Researcher: The target is a tyrosine-type recombinase/integrase from Mycobacterium, possibly a single domain of it: YPKQPPRPAGDDVWQAALAKADRRIELMIRLAGEAGLRRAEAAQAHTGDLMDGGLLLVHGKGGKRRIVPISDYLAALIRDTPHGYLFPNGTGGHLTAEHVGKLVSRALPGDAT

The starting minibinder is: MITLDEFQELHHEFQGKYQDKFLELLENRGPDSEEFRKLLDEFHREQRKLLRFIRRNWGNDDDDDE

This is the structural model for those sequences.
């Protein structure tokens, strides 16, 4: 019988990316794909943005902010991150939005354009 | 087919529908109120539907373009 099971297009890509992601990449792809953060928003995410009750404060362009409820799992990932930016650049700042976008594109190949 | 940019726009718009009510309930009833918890439950139910839709439609089907 056929050895090629049906493949749901996006769900298999999502699960495969999570299965092989390291902690940093998992956090990036969950922020983008679960919490709906743009790459600039994810790049500047900070542990201080996590509010009680699993609410994440998202800082958008132009000073716009929004409250995003997140899963308990994603909240735990953020809580386990050392205080500061979720994606530090090693010099007191955070990774660029472009760098985050490239990392996410590699991790989620169905979105590689 | 939904790209990441299209997903983020749809998800941002979905989140926007809840912003005023989240802020109103937090200010007037507090984060432990039954009304706030019920709103969070609704948000999570609707978010799960959106995420399930996105994940089934995620990716690029243009591999057969050549």
């Amino acid at each position: 019988y056929p050895k090629q099971p049906p493949r749901p297009a996006g769900d298999d890509v999502w699960q495969a990316a999570l299965a092989k992601a390291d902690r940093r990449i998992e956090l990036m792809i969950r922020l983008a794909g679960e919490a709906g953060l743009r790459r600039a928003e994810a790049a500047q995410a900070h542990t201080g943005d996590l509010m009680d009750g699993g609410l994440l404060l998202v800082h958008g362009k132009g000073g716009k902010r929004r409250i995003v409820p997140i899963s308990d799992y994603l909240a735990a990932l953020i809580r386990d991150t050392p205080h500061g930016y979720l994606f530090p650049n090693g010099t007191g700042g955070h990774l660029t939005a472009e760098h985050v976008g490239k990392l996410v594109s590699r991790a989620l190949p169905g979105d590689a354009t | 087919m939904i790209t990441l940019d299209e997903f983020q726009e749809l998800h941002h718009e979905f989140q926007g529908k809840y912003q005023d009510k989240f802020l109103e309930l937090l200010e007037n009833r507090g984060p432990d109120s039954e009304e706030f918890r019920k709103l969070l439950d609704e948000f999570h139910r609707e978010q799960r539907k959106l995420l399930r839709f996105i994940r089934r439609n995620w990716g690029n089907d243009d591999d057969d373009d050549e």

Modeller: Every structure and effect here comes from a computed model of the interface, and none is measured.

Researcher: What does F43→K do in the binder's second helix?

Modeller: Predicted binding is reduced. F43 rests against target P69, whereas with lysine the model cannot place the binder reliably. A flexible, charged side chain is probably a poor substitute for a flat ring against proline's nonpolar surface.

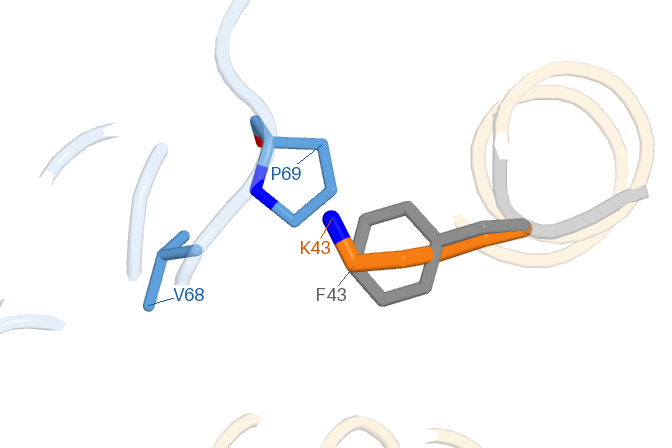
F43→K overlaid on the parent's pose near target V68 and P69, with the old side chain gray, the new one orange and target residues blue. The close-ups each come from a single predicted structure, whose polar contacts are dashed; the discussion ignores those that don't recur across predictions.

Researcher: And F7→M, in the first helix?

Modeller: This candidate is predicted to bind far better and becomes the parent sequence. Phenylalanine lies against target G33, and methionine keeps that contact while reaching W14. Binder H11 also gains a hydrogen bond to the G33 backbone and a contact with target E34. The slimmer, flexible side chain may let the helix settle more closely.

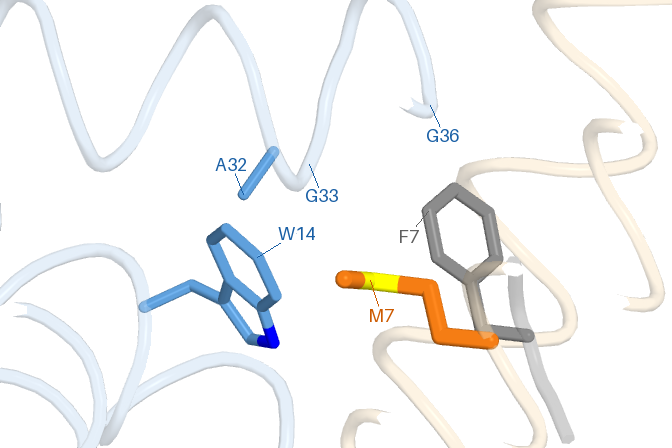
F7→M with target W14, A32, G33 and G36.

Researcher: How does H44→F fare in the second helix?

Modeller: Predicted binding is essentially unchanged, so H44 stays. Both rings sit against target P69 and I70, suggesting that covering this surface matters more than histidine's polarity.

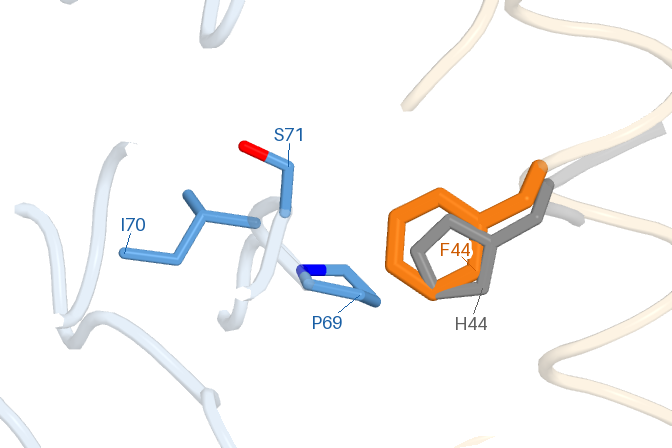
H44→F beside target P69, I70 and S71.

Researcher: What about F43→Y?

Modeller: It is predicted to bind about as well as the parent sequence, which stays in place. Tyrosine preserves the aromatic contact with target P69, and its hydroxyl finds no partner on the target. A salt bridge from binder D5 to target R39 appears elsewhere, without evident benefit.

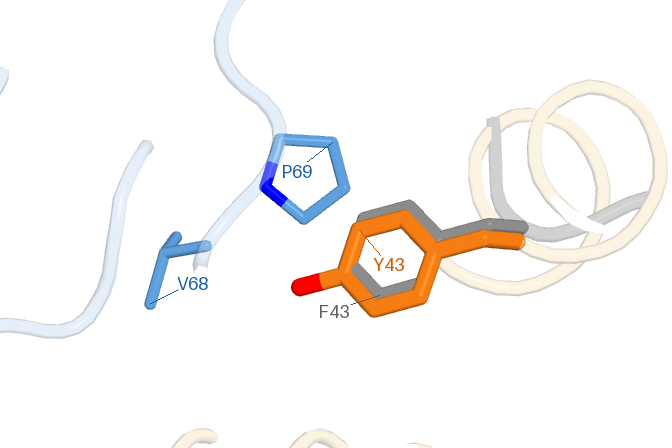
F43→Y near target V68 and P69.

Researcher: Does G59→R, in the loop after the second helix, make a difference?

Modeller: There is no real change in predicted binding, and the swap is left out. Glycine only grazes target G110, and arginine only grazes V13. The added length and charge find no firm partner.

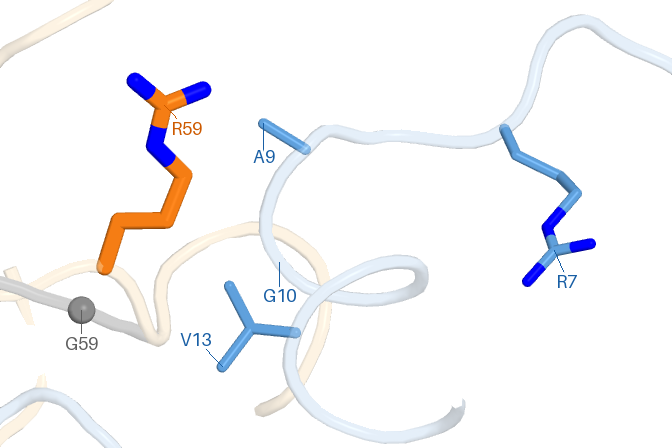
G59→R with target R7, A9, G10 and V13.

Researcher: What happens with L40→W in the second helix?

Modeller: The candidate is predicted to bind worse. Leucine touches target L55 and P69. Tryptophan keeps P69, loses L55 and donates a hydrogen bond to the target's G53 backbone, while binder H12 gains one to the backbone of G36. The bulky, rigid ring may fit awkwardly despite those bonds.

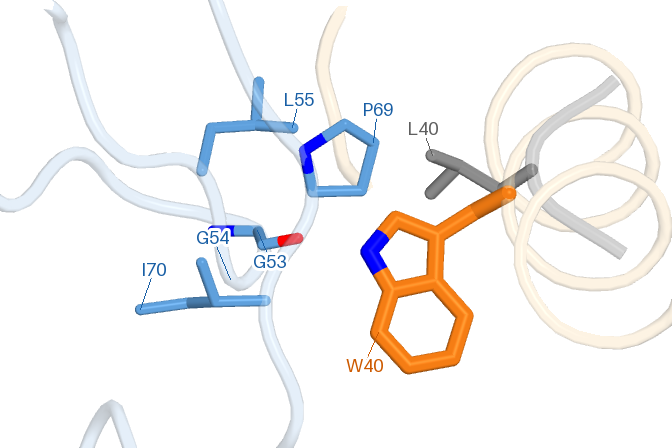
L40→W among target G53, G54, L55, P69 and I70.

Researcher: And Q15→D, midway along the first helix?

Modeller: Predicted binding is reduced. Glutamine hydrogen-bonds to the target's A35 backbone and to R66, and leans on V68. Aspartate trades all this for a salt bridge with R66. It is shorter and cannot donate a side-chain hydrogen bond, so pairing charges apparently fails to replace glutamine's reach and versatility.

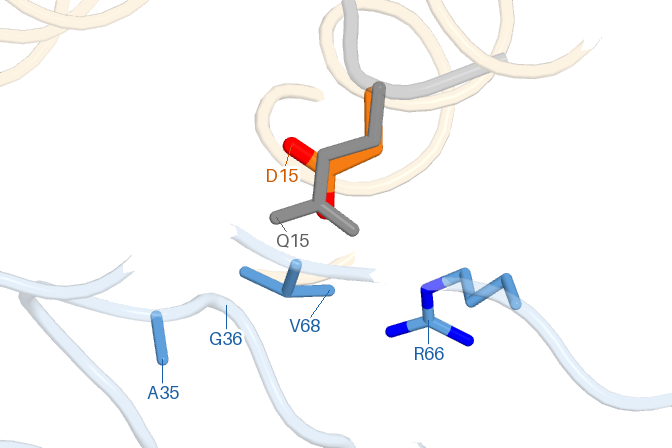
Q15→D with target A35, G36, R66 and V68.

Researcher: How about H12→N + L40→E, with a swap in each helix?

Modeller: Together they are predicted to bind worse. Histidine lies against target R38 and R66, whereas asparagine only hydrogen-bonds to R66. Glutamate at 40 keeps target P69 but loses L55. Elsewhere, binder D5 pairs with target R39, and binder W58 bonds to the target's P109 backbone. Losing the ring or putting an acid beside nonpolar residues could be costly, but I cannot separate the two.

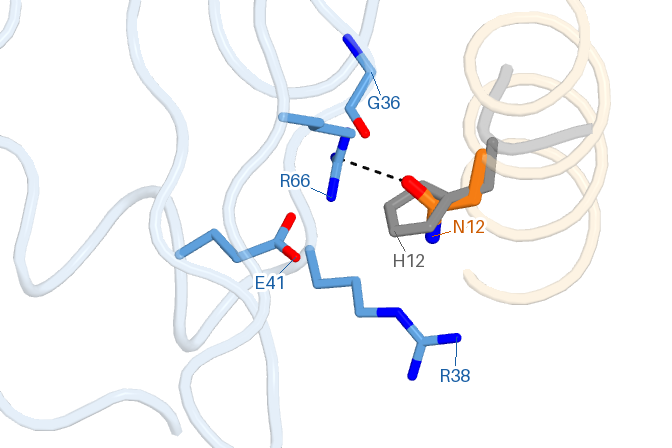
H12→N near target G36, R38, E41 and R66.

Researcher: What does L40→K do on its own?

Modeller: Predicted binding holds steady, and leucine is retained. Like tryptophan, lysine keeps target P69, loses L55 and bonds to the G53 backbone, so losing L55 cannot alone explain tryptophan's result. Lysine's flexible hydrocarbon stem may simply fit more easily. The salt bridge from binder D5 to target R39 appears too, while binder H11 loses touch with target E34.

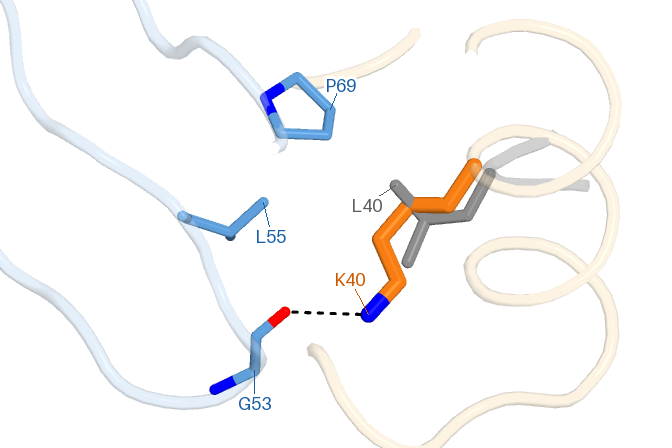
L40→K beside target G53, L55 and P69.

Researcher: What about T3→S + L4→F, at the binder's N-terminal end?

Modeller: The pair leaves predicted binding about the same and is not carried forward. Neither residue at 3 contacts the target consistently. Phenylalanine at 4 adds target A32 to leucine's contact with V104. Binder Q8 gains hydrogen bonds to the backbones of target A32 and R38, but stops resting against R38. These changes may offset one another.

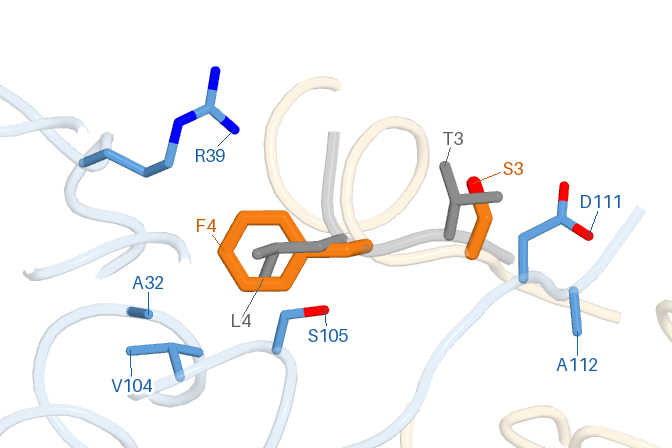
T3→S + L4→F with target A32, R39, V104, S105, D111 and A112.

Researcher: And F43→I?

Modeller: Isoleucine is predicted to bind worse. It still touches target P69, and binder H12 and F22 gain contacts with target G36 and L55 respectively, so the contacts alone do not explain the drop. With tyrosine tolerated and lysine disfavored, I infer that this position prefers an aromatic face against the proline.

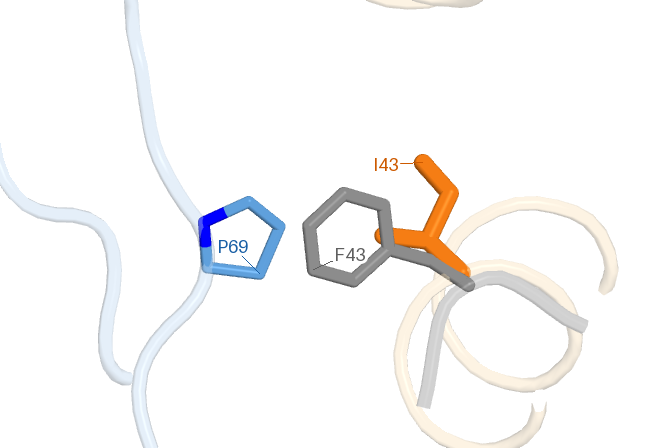
F43→I against target P69.

Researcher: What comes of L51→I, further along the second helix?

Modeller: Predicted binding is improved, and this becomes the parent sequence. Leucine only skims target G33 and E34, while isoleucine sits firmly against E34. Binder Q47 also gains a hydrogen bond to the target's P69 backbone. Branching nearer the backbone probably puts the same nonpolar bulk where it can meet the carbon stem of E34.

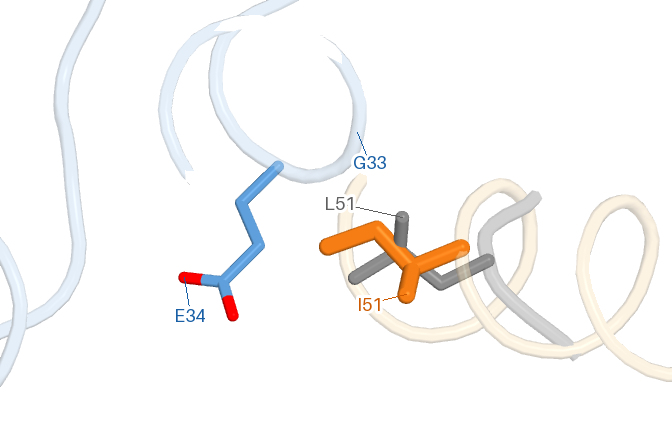
L51→I next to target G33 and E34.

Researcher: How does L26→S fare, late in the first helix?

Modeller: It reduces predicted binding. Leucine merely brushes target I67, and serine makes no lasting contact. That small loss explains little. Leucine may also support the binder's own fold, which a small polar residue less suited to helices would do poorly.

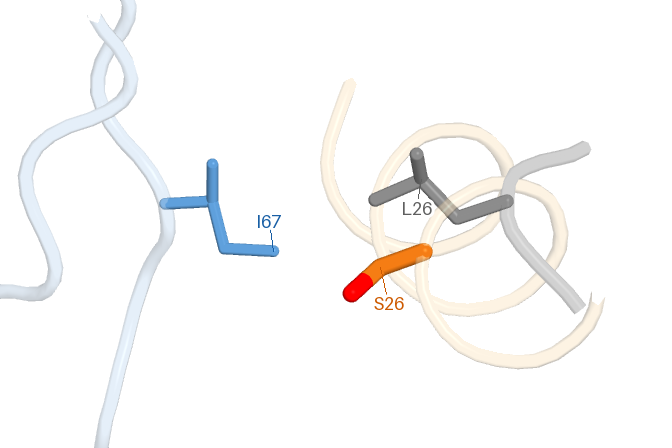
L26→S near target I67.

Researcher: What about F43→Y + R56→G?

Modeller: This candidate is predicted to bind worse. Tyrosine still covers target P69, and either residue at 56 just grazes target P8. Binder Q47 loses its bond to the P69 backbone, although binder R55 also escapes a like-charge approach to target R30. Glycine could loosen the helix, and tyrosine was tolerated before, but that was in another parent sequence, so the cause remains uncertain.

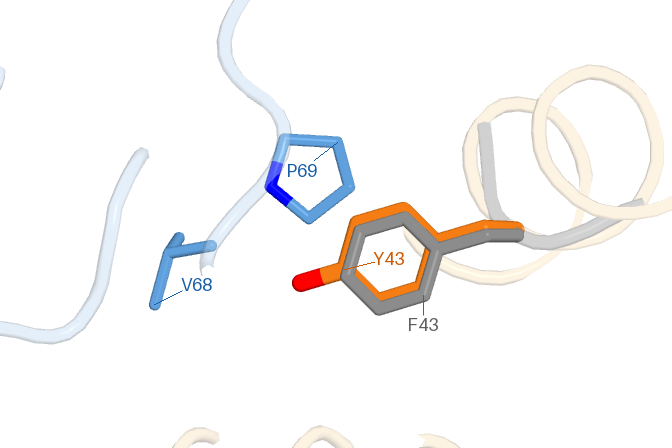
F43→Y with target V68 and P69.

Researcher: And Q8→Y + E66→Q, in the first helix and the tail?

Modeller: The pair is predicted to bind better, giving a new parent sequence. Glutamine at 8 bonds to the target's L37 backbone and touches R38. Tyrosine gives up that bond but spreads across A32, L37 and R38. Binder position 66 has no stable target contact either way. The ring's broader coverage is a plausible explanation, though the swaps come together and neither can take sole credit.

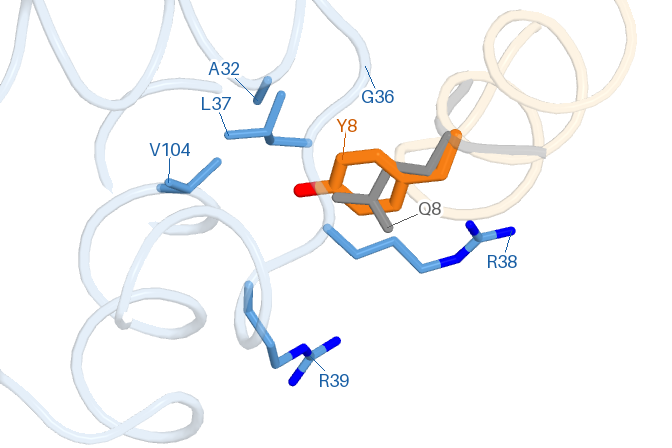
Q8→Y among target A32, G36, L37, R38, R39 and V104.

Researcher: What does N60→G do in the binder's loop?

Modeller: Predicted binding is much the same, so N60 stays. Its backbone hydrogen-bonds to the backbone of target G110, whereas glycine only comes near that residue. This bond in a probably mobile loop seems to contribute little.

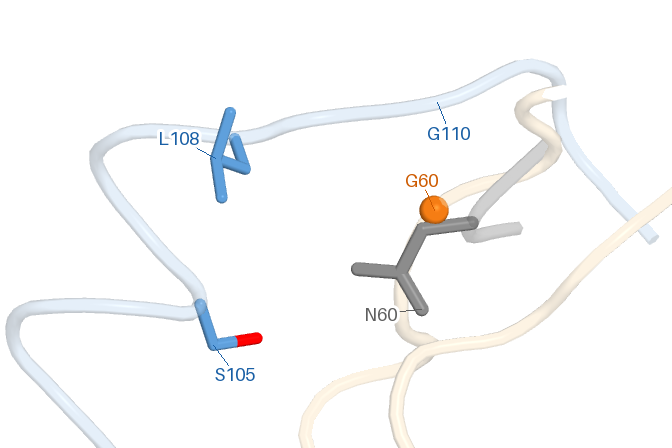
N60→G near target S105, L108 and G110.

Researcher: What happens with Y8→Q + I51→L?

Modeller: Predicted binding is greatly reduced. Glutamine regains the bond to the target's L37 backbone but loses the ring's coverage of A32, L37 and R38. Leucine again only skims target G33 and E34. Binder H44 loses target I70, and binder Q47 loses its bond to the P69 backbone. Binder Q66 is still present, so the result supports Y8 and I51 as a pair without dividing the effect between them.

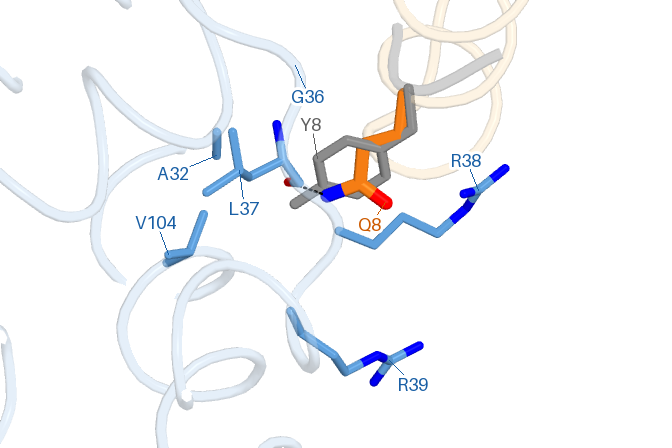
Y8→Q with target A32, G36, L37, R38, R39 and V104.

Researcher: Which design comes out best overall?

Modeller: The one carrying F7→M + Q8→Y + L51→I + E66→Q. It is predicted to bind far better than the start, with a confidently modelled interface. Its sequence is: MITLDEMYELHHEFQGKYQDKFLELLENRGPDSEEFRKLLDEFHREQRKLIRFIRRNWGNDDDDDQ

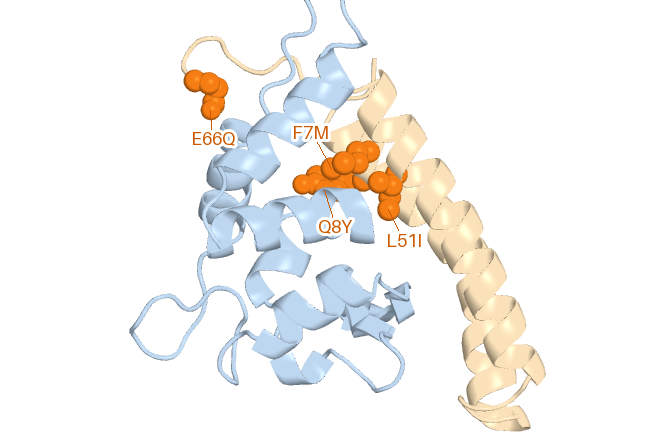
The whole final complex, with the target pale blue, the binder pale orange and side chains that differ from the start as orange spheres.

Researcher: What does this target want from a binder?

Modeller: The predictions favor close-fitting side chains over the target's A32 to R38 stretch and its R66 to P69 strand. On the binder's first helix, that means flexible methionine at 7 reaching target W14, probably tyrosine at 8 across A32, L37 and R38, and glutamine at 15 linking A35 and R66. Binder H11 and Q19 add hydrogen bonds to the target backbone in the model, though neither is varied here.

On the second helix, they favor an aromatic ring at 43 against target P69 and isoleucine at 51 against E34, with binder Q47 bonding to both target residues' backbones. Position 40 accepts leucine or lysine, and 44 histidine or phenylalanine. The loop swaps at 59 and 60 make little difference.

They disfavor lysine or isoleucine at 43, tryptophan at 40, aspartate at 15 and serine at 26, and an added salt bridge or hydrogen bond does not reliably improve predicted binding.